A binder for this site on the MbcA/ParS/Xre antitoxin family protein from Paenibacillus faces a mixed chemical problem. Hydrophobic helical side chains lie beside charged residues and the polar end of the chain, so covering the former risks stripping water from groups that need hydrogen-bond partners.

The target sequence is: MSDIYDIYGEKYNKDSWQKFVDIHQELYDPIDPLLKTKMSQTTIPKDIQIVLLAKLGEYTFQWIERTIPALDHQTPLSYLQTEQGTNALRAAIMRMPN

The starting design, a helical minibinder of 84 residues, is: SLKRELNSFADQYLKAKTHEESQAVFAGLKLYAKKVKDEKDKATLKKVFDDMRAMTVQAVPEEMPLQEVAREMAKILRKYAKLQ

Modelled complex:
């Protein structure tokens, strides 16, 4: 039941994630303020908001509600219920293309 | 020159065999872009990143294989290199 949380949690590295966020900051800065406002109305942590808007733009709002095979067919939002799930989500986001 | 750098990053994408290698190429491109001061070059790099985001938006839901995405990213980089 928690195997996917364990796998992504073990791959999560705080320093690597912070470098990833820093690299994406410049792509986030010019993002449409309306998208940033919409994102701020979610429960998504700010560091994750930065990366998702930088990588996916408006598609973010579809992605966070989709069941994702790599996330044991759960939604990204469902992972945000725990600190372990949130770190698993960070690790999964670092595996997106680019 | 921007042309040389964009072609170099395209070559690196095509050589990347793992997810980690592909992410390192992207990180290198972003660090290079941060150092660029020429306004025309900055504008070109913005277009590169916009096109790469559009490819990512396509690739994520389609679950495109790593090598297919790398080829598409290399095509984007070469497109803009050719325009220089």

All structures here are computer models, and every effect on binding is predicted from them rather than measured. Each mutant is made from, and compared with, the best design so far.

The first substitution, Q23N, shortens a glutamine in binder helix 2 that lies against target F20 and hydrogen-bonds to the backbone of target M94. The predicted result is a gain in binding. Asparagine keeps the backbone bond and adds one to N98, the target's last residue, so the shorter amide seems better placed to bridge the two. Q23N is carried forward.

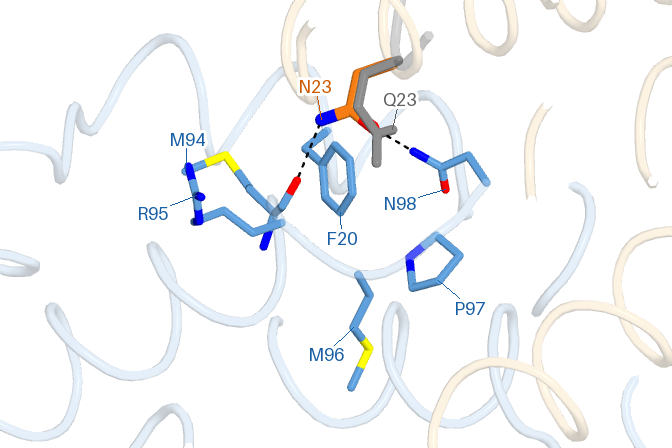
Q23N is shown with the old side chain in gray, the new one in orange, and target residues, including F20, M94 and N98, in blue. Here and below, any dashes link polar atoms that lie close in one sampled model; the discussion ignores those that don't recur across predictions.

P61K replaces a proline in binder helix 3 that rests on target Y59. Predicted binding improves. Lysine still meets Y59, its backbone hydrogen-bonds to target R66, and binder T56 gains contact with target K55. Removing proline's rigid ring may let this end of the helix settle against the target. P61K is kept.

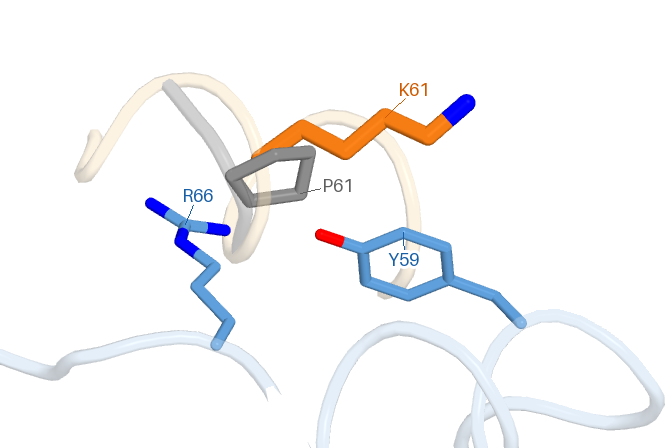
P61K is shown with target Y59 and R66.

F26Q exchanges an aromatic ring in binder helix 2 that touches target I23, H24, L27 and N98. Following this substitution, the target is expected to be bound about as well as before. Glutamine retains only N98, while binder K30 trades a salt bridge with target E26 for a hydrogen bond to target H24. Such rearrangements may offset the lost packing. Phenylalanine stays.

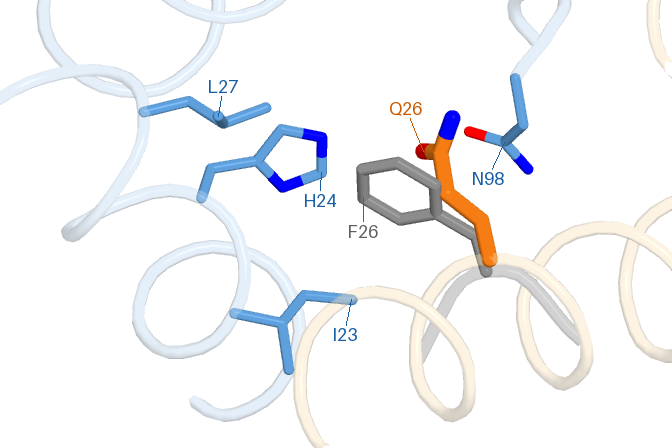
F26Q is shown with target I23, H24, L27 and N98.

R53W alters an arginine in binder helix 3 that hydrogen-bonds to the backbone of target A54 and leans on target K55. In the model, it seems unfavorable to binding. Tryptophan keeps these contacts and adds a bond to the K55 backbone, but binder F26 loses target H24, and binder K30 loses target I23 and E26. The bulky ring may disturb the neighboring helix's fit.

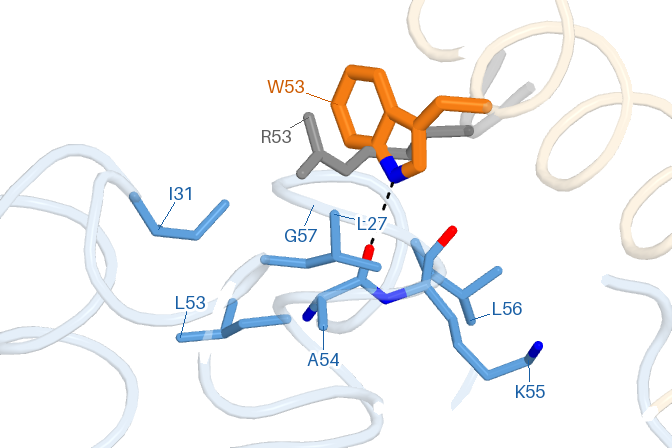
R53W is shown with nearby target residues, including A54 and K55.

H19N/M73V changes a histidine in binder helix 2, which touches target R95 and bonds to its backbone, and a methionine in helix 4, which contacts target N98. With this pair, the binder is predicted to hold the target much as before. Asparagine reproduces the histidine's contacts, which may explain the tolerance, although valine hardly reaches N98 and binder Y13 loses its hold there. Neither substitution is kept.

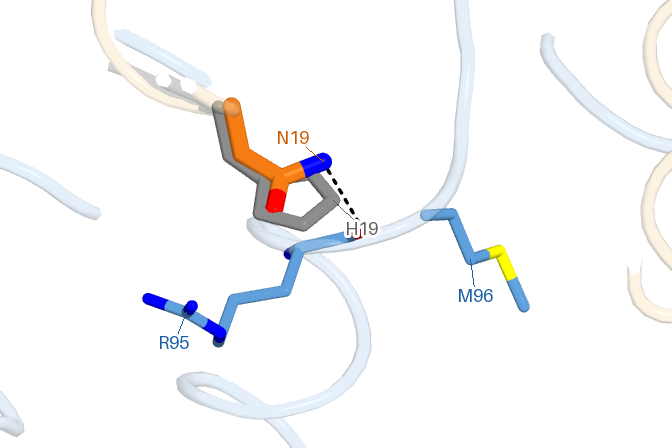
H19N is shown with target R95 and M96.

F49T/R53H changes two residues in binder helix 3, the phenylalanine against target L27 and the arginine against target A54 and K55. Judged against the best design so far, the pair confers no clear change in computed binding. Threonine makes no lasting contact, while histidine bonds to the backbones of A54 and K55. The ring at binder position 49 appears dispensable, unless one substitution masks the other. Both are set aside.

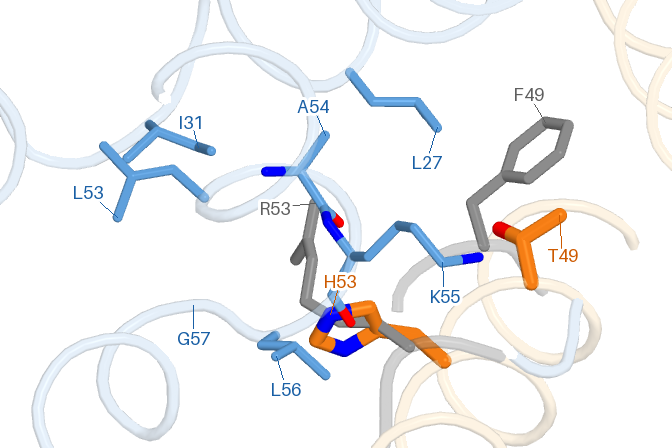
F49T/R53H is shown with target residues including L27, A54 and K55.

V57I enlarges a valine in binder helix 3 that sits against target L56 and Y59. The prediction is essentially no change. Isoleucine touches the same partners, so its extra carbon apparently adds little, and valine remains.

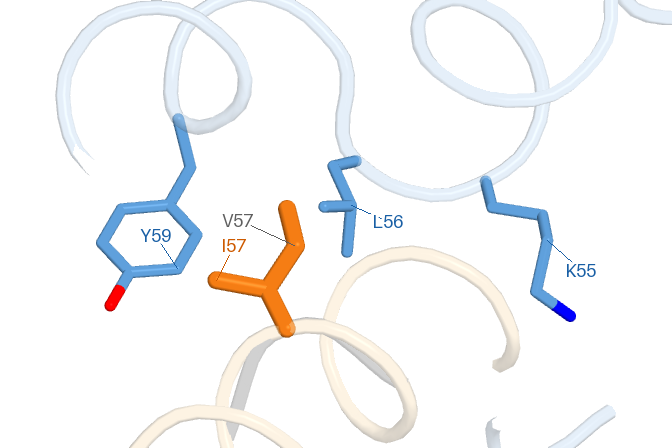
V57I is shown with target K55, L56 and Y59.

T56F replaces the adjacent binder threonine, which contacts target K55 and P97. Modelled binding deteriorates sharply. Phenylalanine leaves K55 and lies against target P97 and N98, while binder Y13 loses its bond to the N98 backbone and binder F26 loses contact with N98. The ring probably crowds the arrangement around the target's C-terminus.

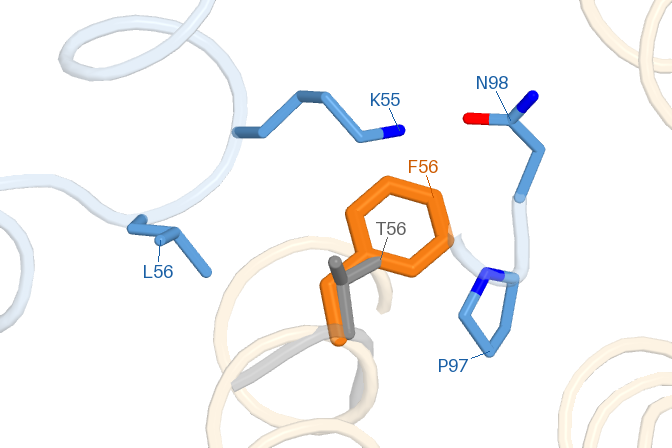
T56F is shown with target K55, L56, P97 and N98.

A27T changes an alanine in binder helix 2 that touches target I23. Following the substitution, the target is predicted to be bound about equally well. Threonine keeps that contact, though binder F26 slips off target L27. A modest increase in size seems to fit without helping, and alanine is retained.

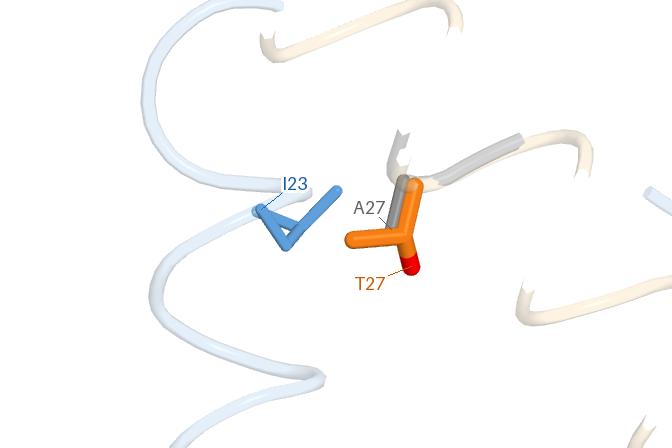
A27T is shown with target I23.

K17S/E63D alters two binder loop residues: the lysine has no stable target partner, while the glutamate forms a salt bridge with target R66 and touches target P69. The pair seems inconsequential for predicted binding and is not adopted. Neither new residue engages the target consistently. The lost salt bridge may have been worth little, as is common for charge pairs exposed to water.

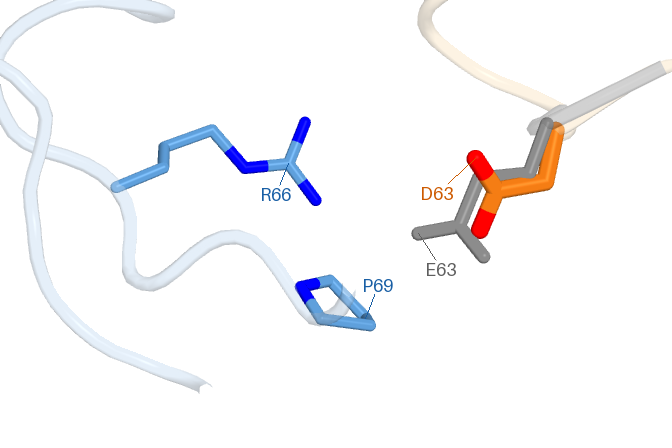
E63D is shown with target R66 and P69.

A16V changes another binder loop residue without persistent target contact. With valine, the binder is expected to bind just as before. The new side chain also finds no partner on the target, which probably explains the result, and alanine stays.

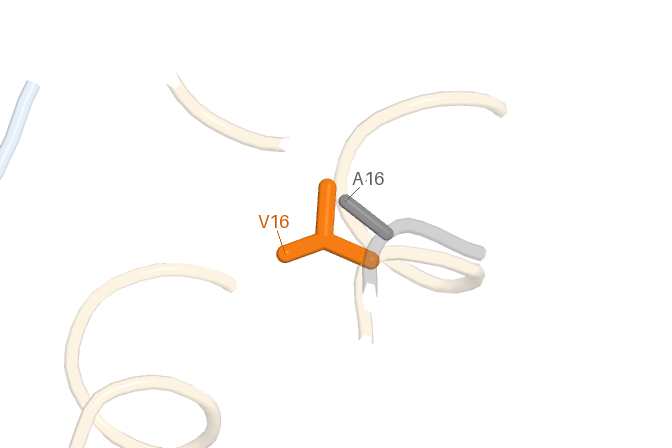
A16V is shown with no target residue near enough to draw.

A27Y/V69Y puts tyrosines in place of the binder alanine against target I23 and a helix 4 valine against target P97. Relative to the best design so far, the pair confers greatly diminished binding in the model. Both contacts persist, and binder Y69 even bonds to the backbone of target N98, but binder Y13, F26 and T56 lose packing against target N98, H24 and K55, respectively. The rings may wedge the surfaces apart, though neither can be blamed alone.

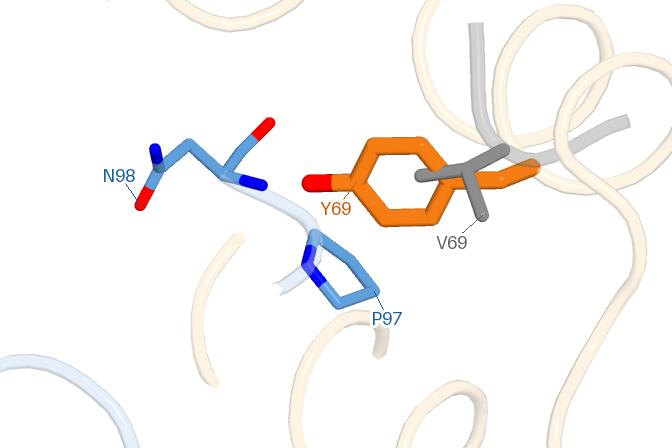
V69Y is shown with target P97 and N98.

R53V returns to the binder arginine that contacts target A54 and K55. The computed verdict is a loss. Valine only grazes them and makes no backbone bond, and binder K30 loses target L27. A short side chain branched close to the backbone may fill this space poorly.

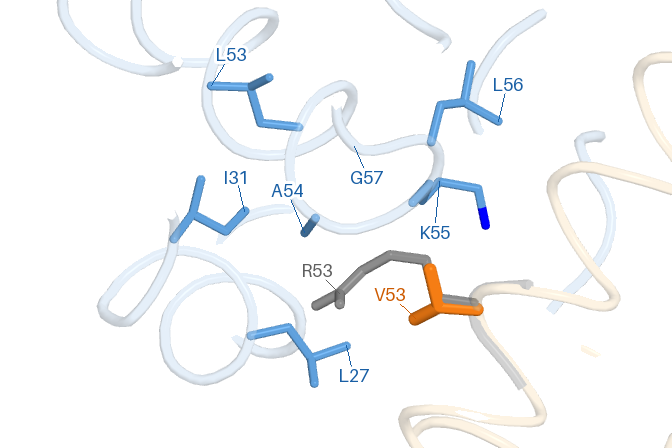
R53V is shown with nearby target residues, including A54 and K55.

A27L places leucine at the binder alanine facing target I23. Predicted binding deteriorates. Leucine touches the same residue and nothing else shifts, so the contacts do not explain the decline. Since threonine is tolerated, a size limit is plausible.

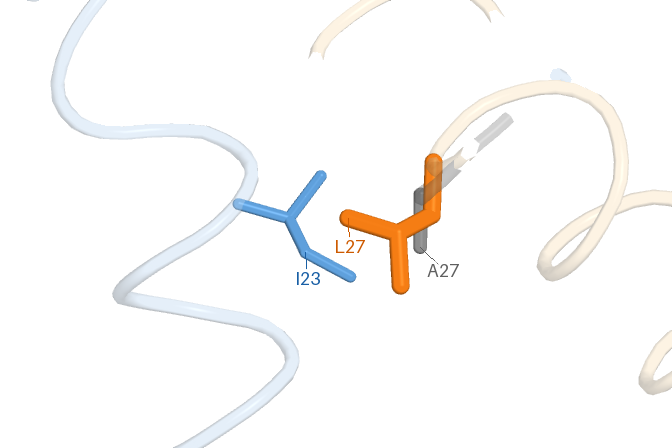
A27L is shown with target I23.

K30V/V69S replaces a lysine in binder helix 2, which lies across target I23 and L27 and pairs with target E26, along with the valine against target P97. Following these substitutions, the target is predicted to be bound better. Binder V30 gives up the salt bridge but touches I23, E26 and L27, and binder S69 still meets P97. Binder L31 and R53 gain contact with target I23 and L56, respectively, while binder V60 loses P97. A compact nonpolar residue may suit the hydrophobic patch, or serine may ease the fit near the C-terminus; their effects cannot be separated. Both are carried forward.

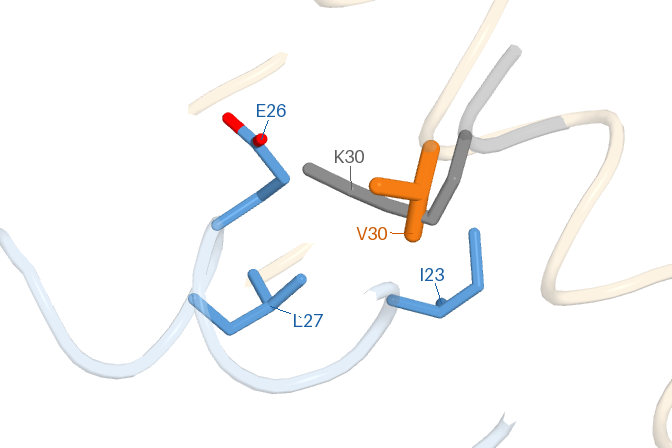
K30V is shown with target I23, E26 and L27.

K61R swaps the binder lysine that touches target Y59 and bonds through its backbone to target R66. It appears to make little difference to modelled binding. Arginine keeps the Y59 contact without the R66 bond, suggesting that this bond is not the main advantage over proline. Lysine stays.

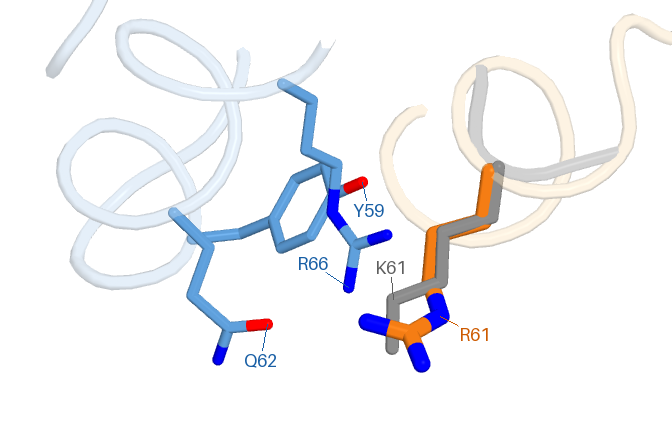
K61R is shown with target Y59, Q62 and R66.

K34I replaces a lysine in binder helix 2 that rests against target E26 and forms a salt bridge with it. With isoleucine, the binder may well bind as before, according to the prediction. Contact with E26 survives without the charge, so this salt bridge also seems optional. The substitution is not retained.

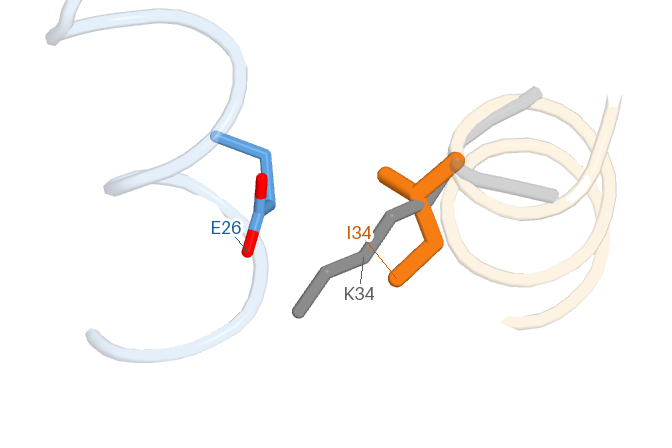
K34I is shown with target E26.

F26S removes the binder ring that spans target I23, H24, L27 and N98. Compared with the best design so far, it confers no appreciable change in predicted binding. Serine hydrogen-bonds to N98 as binder N23 and Y13 lose their bonds to it, and binder E20 forms a salt bridge with target R95 as binder H19 loses its bond there. The polar network seems able to reorganize at little cost. Phenylalanine remains.

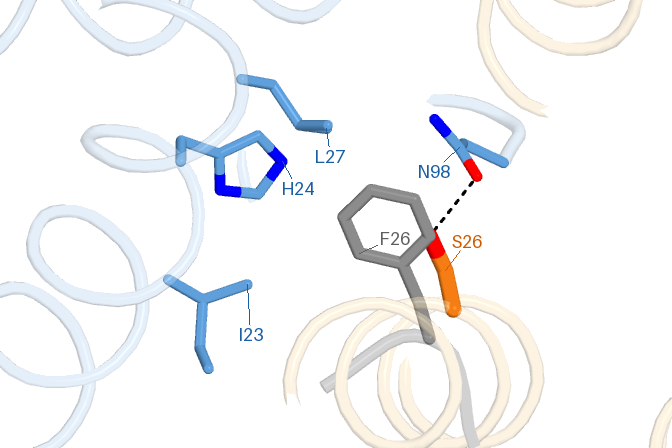
F26S is shown with target I23, H24, L27 and N98.

R53L changes the binder arginine, which now touches target K55 and L56 while bonding to the backbone of target A54. The computed call is no change, and arginine stays. Leucine only brushes the target from L53 to G57, but binder V60 regains target P97. The backbone bond therefore looks unnecessary in this design. Shape may matter more, with leucine and histidine falling between short valine and bulky tryptophan.

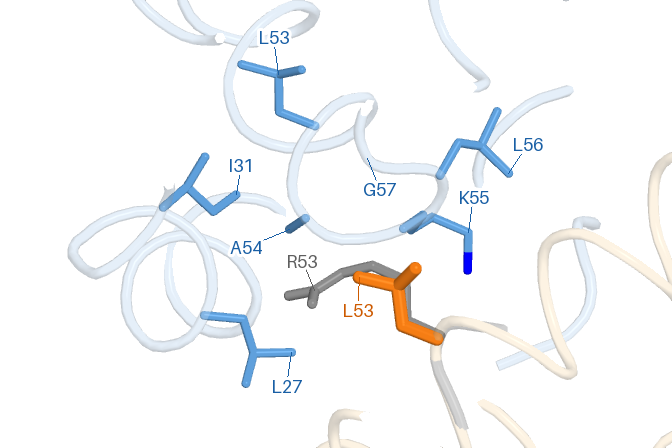
R53L is shown with target residues including A54, K55 and L56.

The best design overall is Q23N/K30V/P61K/V69S, which is predicted to bind far better than the starting design. Its sequence is: SLKRELNSFADQYLKAKTHEESNAVFAGLVLYAKKVKDEKDKATLKKVFDDMRAMTVQAVKEEMPLQESAREMAKILRKYAKLQ

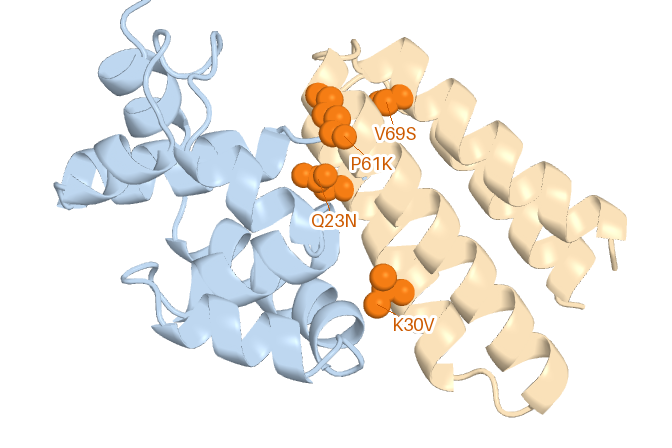
The final complex is shown with the target in pale blue, the binder in pale orange and the side chains that differ from the start as orange spheres.

The predictions favor a binder that meets the target's C-terminal segment with well-placed polar groups. Binder N23 bridges the target's M94 backbone and N98, flanked by binder Y13 and H19. Compact side chains cover the hydrophobic surfaces: binder A27 and V30 lie at the patch formed by target I23 and L27, and binder V57 and V60 around target L56. Valine at binder position 30 is favored together with serine at 69, and position 61 prefers a long, flexible lysine or arginine to proline beside target Y59. Position 53 accepts arginine or leucine, and histidine alongside F49T. The ring at binder position 26 and individual salt bridges to target E26 and R66 appear replaceable.

The models disfavor phenylalanine at binder position 56, leucine at 27, paired tyrosines at 27 and 69, and either valine or tryptophan at 53. Above all, they argue against bulk that makes a local contact at the expense of the surrounding fit.